Designing a nanobody against TipAS

A glutamine on a helix, flanked by phenylalanines, sits at the heart of this site on the TipAS antibiotic-recognition protein from Paenibacillaceae. The binder is a 119-residue nanobody. Every structure and binding effect described here is computed, not measured.

Target: MAEMARSLRDGLKYDDKSVQQHIVRHLQFLEKHGHPASGSDFALQTRFFLEDDFHRNMLEGQQTGLAYYLNAAAEALAKSGE

Starting binder: QVQLQESGGGLVQAGGSLRLSCAASGTILSMYTVGWYRQAPGKQREWVAGITPRGRIDYADFVKGRFTISRDNAKNTVFLQMNSLKPEDTAVYYCNRYSIVFGEPAGPWGKGTQVTVSS

Numbering runs sequentially along each chain, not by an antibody scheme. The target's glutamine, Gln45, initially hydrogen-bonds to binder Ser99 and the backbones of binder Met31, Ile100 and Val101. The binder's CDR3 loop covers the surrounding hydrophobic surface, CDR1 meets target Phe48, and CDR2 lies against target Pro36 and Asp41. Each mutant is made from and compared with the baseline, the best design so far. Only improvements are carried forward.

Q: Is p.Val101Leu worth making in the binder?

A: Probably not; binding is predicted to fall. In CDR3, valine nestles against target Met1, Phe42, Gln45 and Phe49. The leucine mutant cannot be placed reliably, which suggests that this hydrophobic spot has little room for a longer side chain.

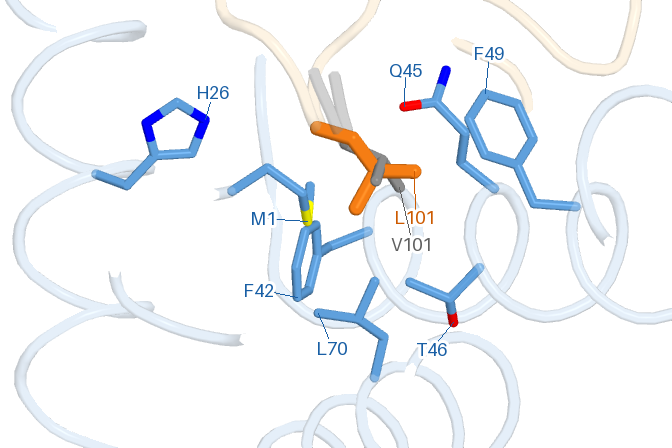
Binder p.Val101Leu, with the old side chain gray, the new one orange and target residues, including Phe42, Gln45 and Phe49, blue. Dashes in these pictures mark polar contacts in a single prediction; the description keeps to bonds found in a majority of the models.

Q: What does p.Ser99Leu do to affinity for the target?

A: Nothing meaningful; predicted affinity holds steady. This CDR3 residue trades its hydrogen bond to target Gln45 for contact with target His55. Binder Met31 loses its bond to Gln45, and binder Tyr32 parts from His55. The new packing may offset those losses.

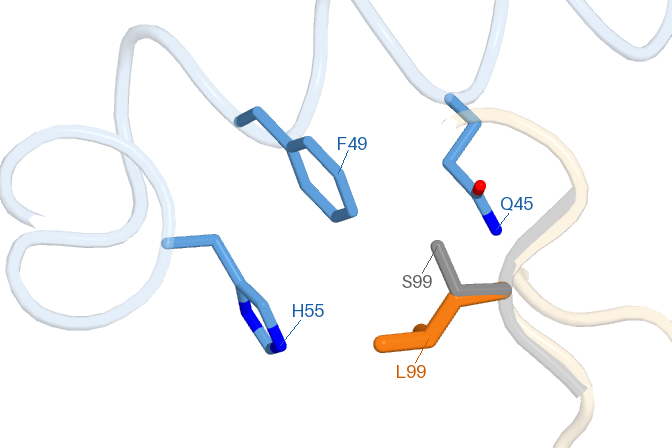
Binder p.Ser99Leu with target Gln45, Phe49 and His55.

Q: What is the expected binding outcome of p.Asp58Thr?

A: Probably unchanged binding. Threonine keeps this CDR2 position against target Pro36 and adds a hydrogen bond to the backbone of target Gly34. Binder Met31 loses its backbone bond to target Gln45, perhaps cancelling the gain.

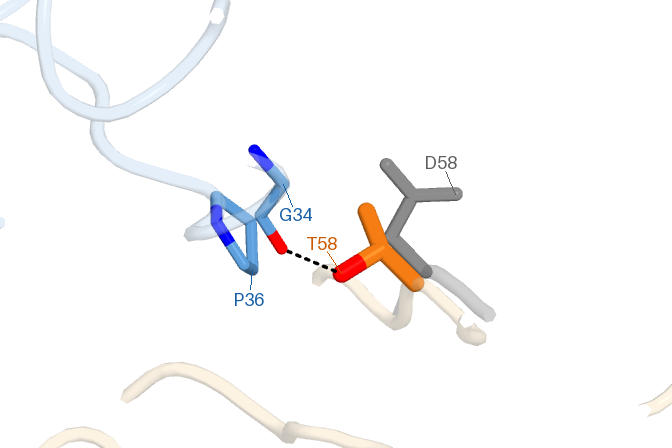
Binder p.Asp58Thr beside target Gly34 and Pro36.

Q: How is p.Ser99Asp expected to bind relative to the baseline?

A: Binding is likely impaired. Serine's hydroxyl bonds to target Gln45, whereas the aspartate mutant has no dependable bound arrangement. Since leucine is tolerated here, the trouble may be a charge next to the target's aromatic surface.

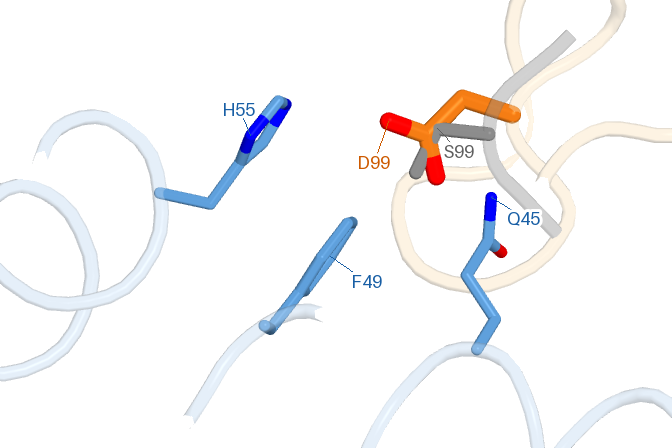
Binder p.Ser99Asp with target Gln45, Phe49 and His55.

Q: Does p.Val101Ser improve recognition of the target?

A: No, predicted recognition worsens, and the binder's placement becomes uncertain. Small, polar serine is presumably a poor substitute for valine against target Phe42 and Phe49. Taken with leucine, this suggests that both size and hydrophobicity matter here.

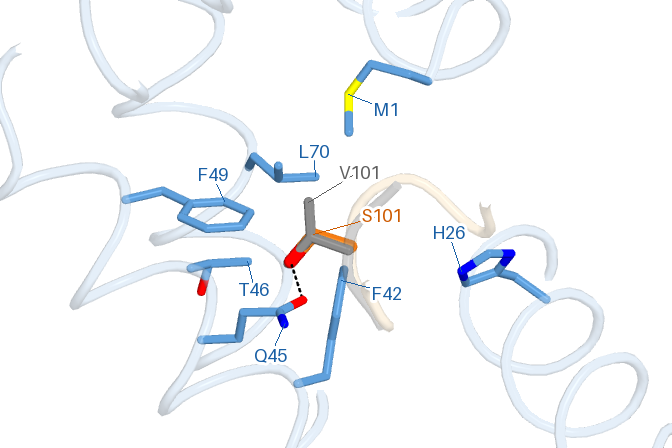
Binder p.Val101Ser among target Met1, Phe42, Gln45 and Phe49.

Q: How would you characterise the outcome of p.Arg54His?

A: Unchanged binding is predicted. In CDR2, histidine preserves arginine's packing against target Ser40 and Asp41 and the backbone bond to Asp41. Its side chain bonds to Asp41 instead of Ser40 and reaches target Leu44, apparently an even exchange.

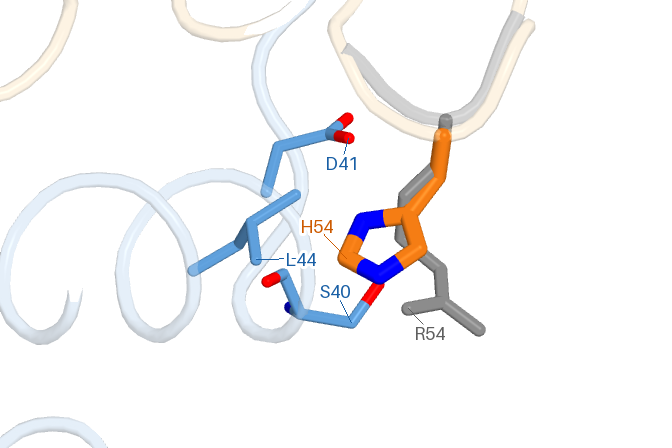
Binder p.Arg54His near target Ser40, Asp41 and Leu44.

Q: Would p.Ala106Glu be worthwhile?

A: Probably, yes. A gain in binding is predicted. Alanine at this CDR3 position has no lasting contact, while the longer glutamate rests against target His55 and hydrogen-bonds to it. That seems to outweigh the packing lost by binder Tyr32 and Phe102 against His55, and by binder Ile100 against target Leu30. This mutant becomes the baseline.

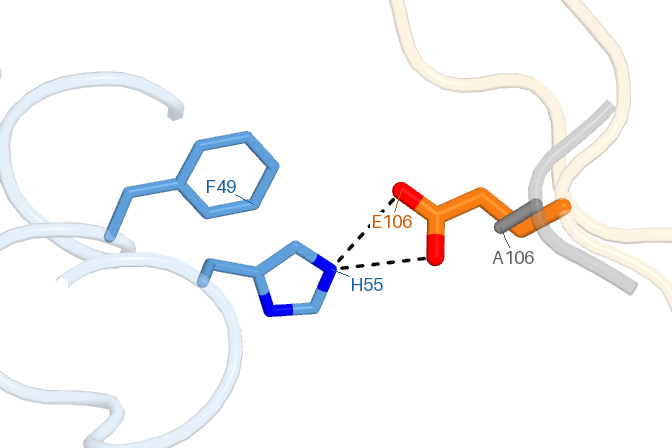
Binder p.Ala106Glu with target Phe49 and His55.

Q: What does p.Ile28Val do to affinity?

A: Very little, according to the prediction. Isoleucine in CDR1 only grazes target Phe48, and the shorter valine makes no consistent contact, so there is probably little to lose.

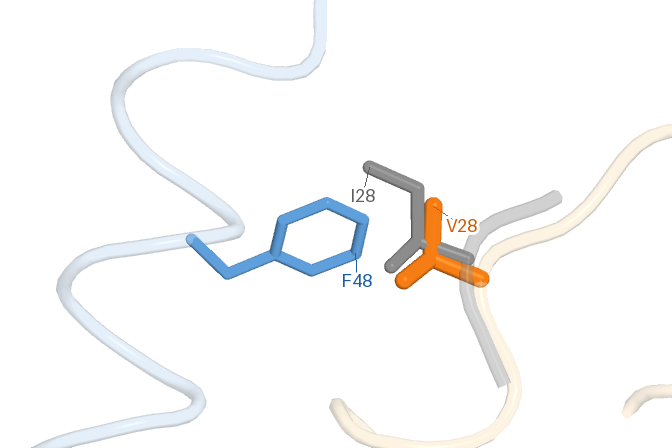
Binder p.Ile28Val and target Phe48.

Q: What outcome is expected from p.Ile28Pro?

A: Probably improved binding. Proline settles against target Phe48, which isoleucine merely brushes. Its ring suits an aromatic face, and its restricted backbone may also steady CDR1. The mutation is kept, making the baseline p.Ile28Pro + p.Ala106Glu.

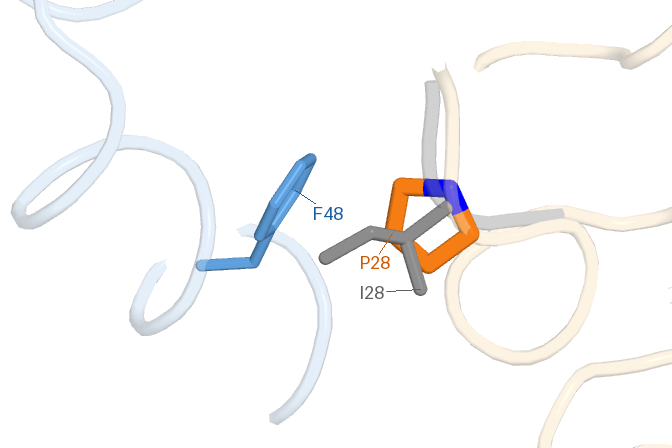
Binder p.Ile28Pro and target Phe48.

Q: How does p.Tyr32Asn compare with the baseline?

A: Predicted binding is severely impaired. This CDR1 tyrosine lies against target Phe48 and hydrogen-bonds to target His55. Asparagine is probably too short to do both jobs, although the mutant's structure is too uncertain to confirm it.

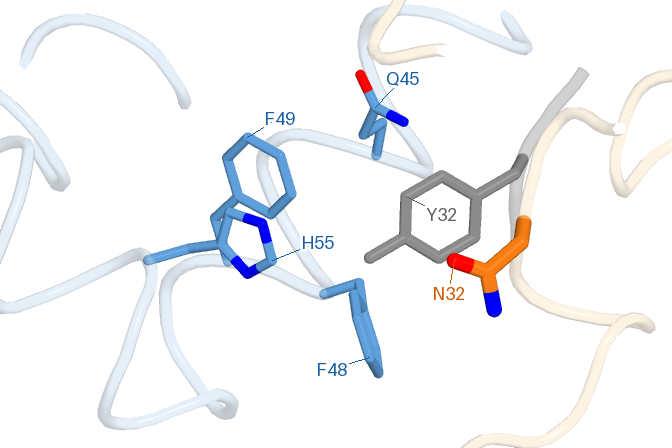
Binder p.Tyr32Asn with target Phe48, Phe49 and His55.

Q: Does p.Tyr98Gly give better recognition of the target?

A: No, modelled recognition worsens sharply. The CDR3 tyrosine covers target Leu30 and His35, and no trustworthy complex emerges with glycine. Removing the ring plausibly forfeits that packing and loosens the base of the loop.

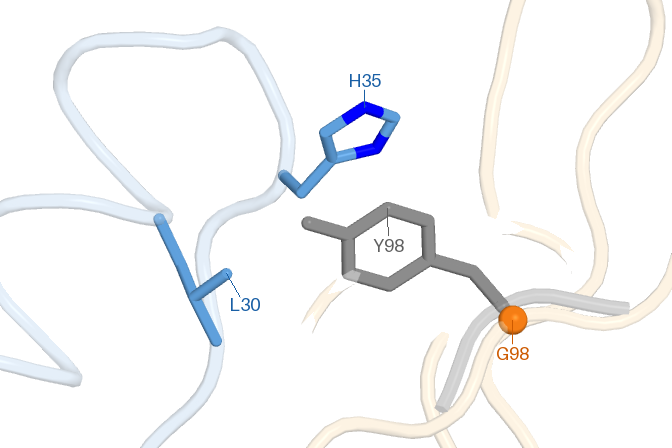
Binder p.Tyr98Gly beside target Leu30 and His35.

Q: How would you describe binding after p.Ile100Val?

A: Essentially unchanged in the prediction. Valine retains this CDR3 position's backbone bonds to target His26 and Gln45 and its packing against Ala37, Asp41 and Phe42. Nearby, the binder's CDR2 loses contacts with target Asp41 but gains others with Pro36 and Leu44. Either branched side chain appears adequate.

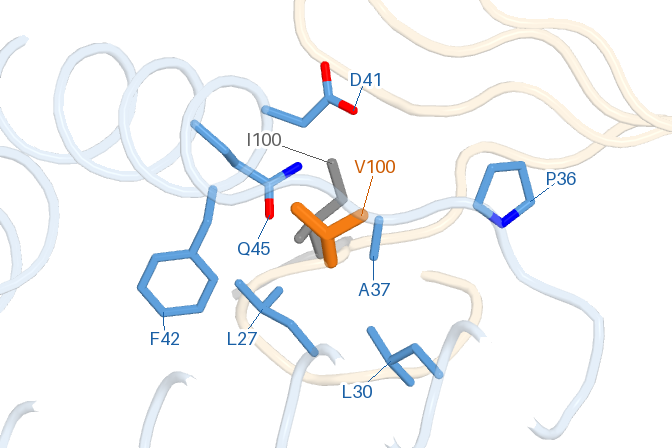
Binder p.Ile100Val among target Ala37, Asp41, Phe42 and Gln45.

Q: Is p.Phe102Trp worth making?

A: Not for binding; no change is expected. In CDR3, tryptophan keeps phenylalanine's contacts with target Phe49, Met58 and Leu59 and extends to Met1 and Gln62. Binder Tyr32 gains contact with target Phe49, while binder Ser99 loses its bond to target Gln45. Covering more surface need not bring a net benefit.

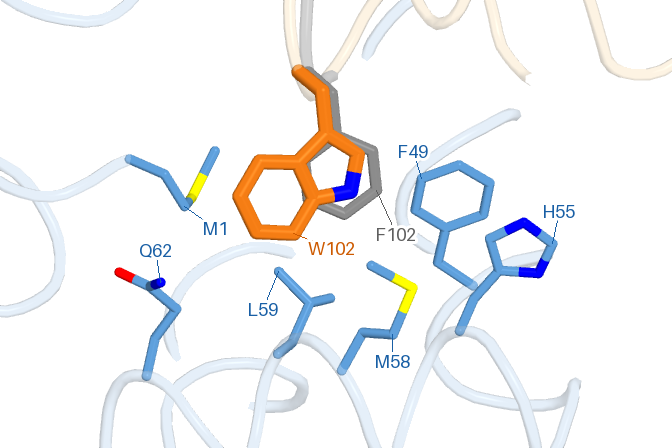
Binder p.Phe102Trp with target Phe49, Met58, Leu59 and Gln62.

Q: What happens to affinity with p.Arg54Glu?

A: Computed affinity holds steady. Glutamate keeps arginine's contacts and adds hydrogen bonds to target Ser38 and Ser40, but brings negative charge close to target Asp41. Binder Arg56 also loses its salt bridge to target Glu31. These effects may balance.

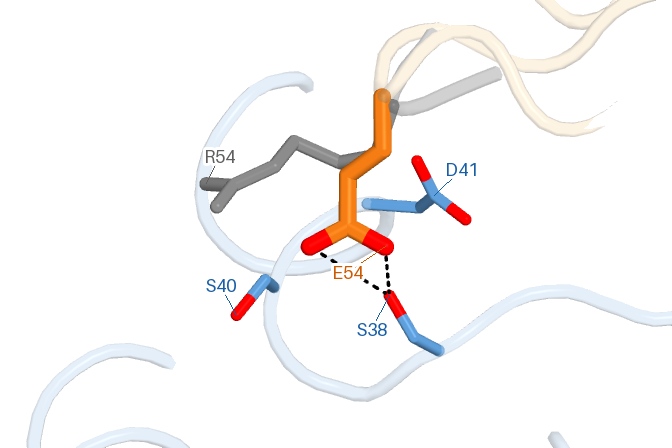
Binder p.Arg54Glu near target Ser38, Ser40 and Asp41.

Q: What is the expected binding outcome of p.Thr52Tyr?

A: Probably greatly diminished binding. This CDR2 threonine hydrogen-bonds to target Asp41, and the tyrosine mutant finds no convincing fit. A bulky ring likely crowds the place where the loop approaches the target.

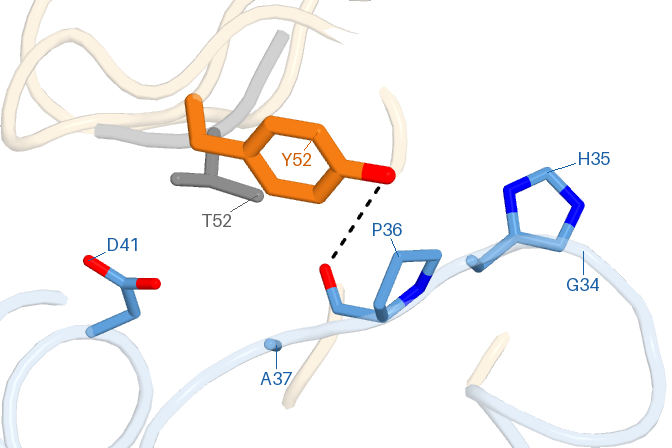
Binder p.Thr52Tyr with target His35, Pro36 and Asp41.

Q: Where does p.Thr52Ser stand relative to the baseline?

A: Predicted binding is greatly improved. Serine keeps the bond to target Asp41 and fits against target Pro36. Binder Thr33 now touches target His35 and bonds to the Pro36 backbone, while the binder's framework Trp47 bonds to the backbone of target Gly34. Dropping a methyl group may let this target loop sit closer. The mutation joins the baseline.

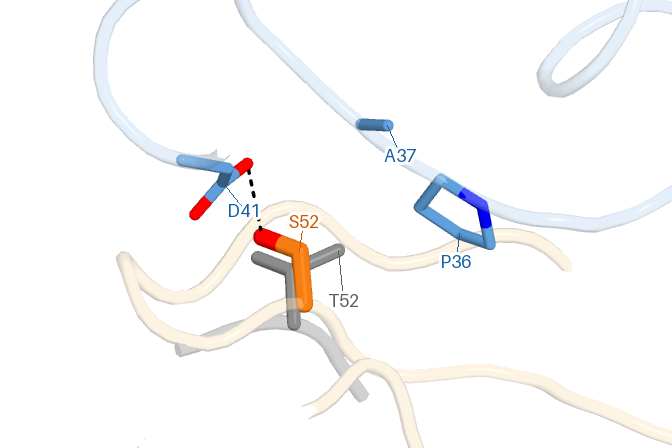
Binder p.Thr52Ser with target Pro36, Ala37 and Asp41.

Q: Does p.Ser52Glu improve recognition?

A: No, predicted recognition is far worse. Glutamate still touches target Pro36 and bonds to the backbone of target Ala37, but confronts target Asp41 with a like charge where serine offers a hydrogen bond. Binder Thr33 and Arg56 lose packing, though binder Arg54 gains a bond to target Ser40. Repulsion and extra bulk are the likely causes.

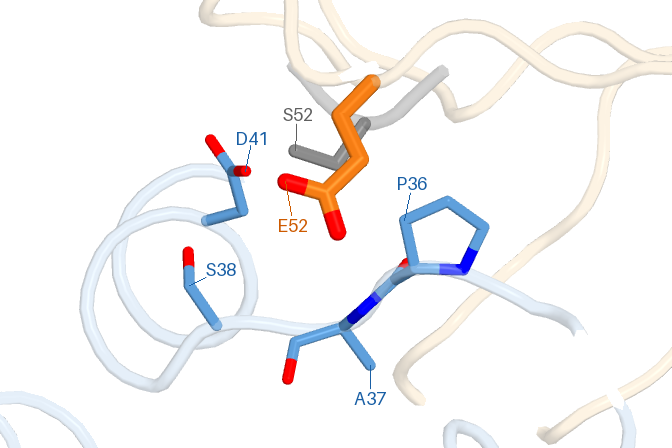
Binder p.Ser52Glu with target Pro36, Ala37, Ser38 and Asp41.

Q: How would you characterise p.Ser99Asp on the present baseline?

A: Strongly impaired binding is predicted. This time aspartate can be located: it lies against target Phe49, without serine's bond to target Gln45. That supports the idea that shielding a charge from water here is costly.

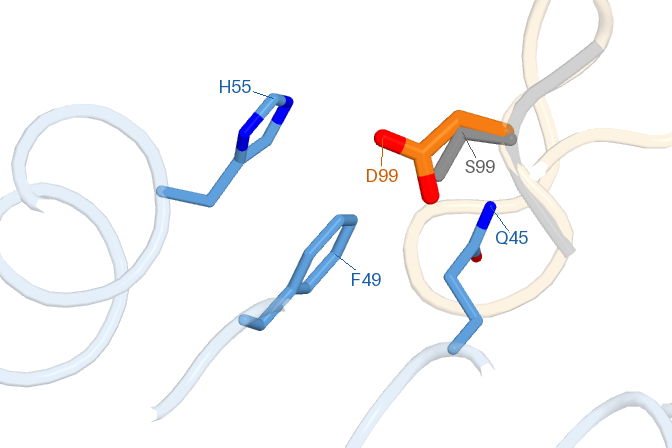
Binder p.Ser99Asp beside target Gln45, Phe49 and His55.

Q: Would p.Asp58Lys be worthwhile?

A: Not for binding, which is expected to stay level. Aspartate only skims target Pro36; lysine leans on it and bonds to the backbone of target Glu31. Binder Thr33 and Pro53 gain packing too. The contacts do not explain why no benefit follows.

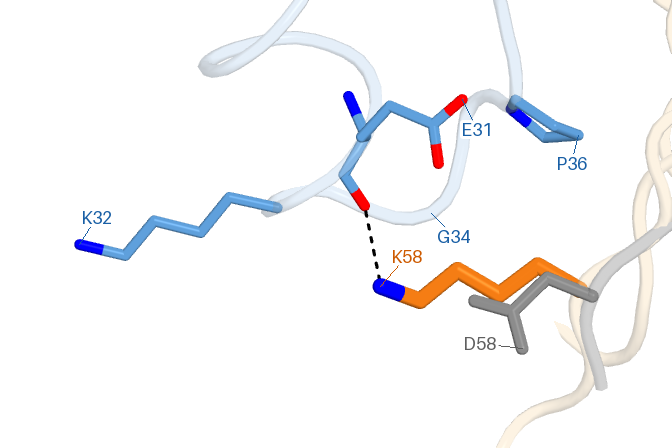
Binder p.Asp58Lys near target Glu31, Gly34 and Pro36.

The best design overall is p.Ile28Pro + p.Thr52Ser + p.Ala106Glu. It is predicted to bind far better than the starting nanobody, and its interface is modelled with confidence.

Final binder: QVQLQESGGGLVQAGGSLRLSCAASGTPLSMYTVGWYRQAPGKQREWVAGISPRGRIDYADFVKGRFTISRDNAKNTVFLQMNSLKPEDTAVYYCNRYSIVFGEPEGPWGKGTQVTVSS

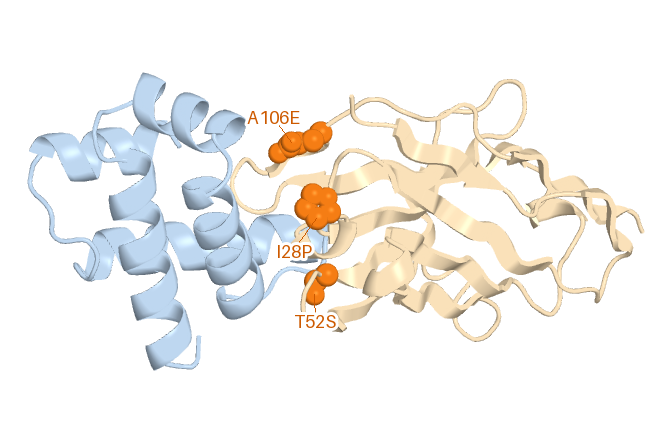
The final complex, with the target pale blue, the binder pale orange and the side chains of p.Ile28Pro + p.Thr52Ser + p.Ala106Glu as orange spheres.

The predictions favor a binder whose CDR3 backbone bonds to target His26 and Gln45 while its side chains cover the hydrophobic surface around Phe42 and Phe49. In the binder, that means isoleucine or valine at 100, valine rather than leucine or serine at 101, and phenylalanine or tryptophan at 102. Binder Tyr32 and Tyr98 are best kept, and position 99 accepts serine or leucine but not aspartate.

Around that core, the predictions favor a small hydroxyl at binder 52 facing target Asp41, proline at binder 28 against target Phe48, and glutamate at binder 106 reaching target His55. Binder positions 54 and 58 tolerate either charge without a predicted gain. Position 52 is much less forgiving: serine fares best, and bulky or acidic side chains are the ones to avoid.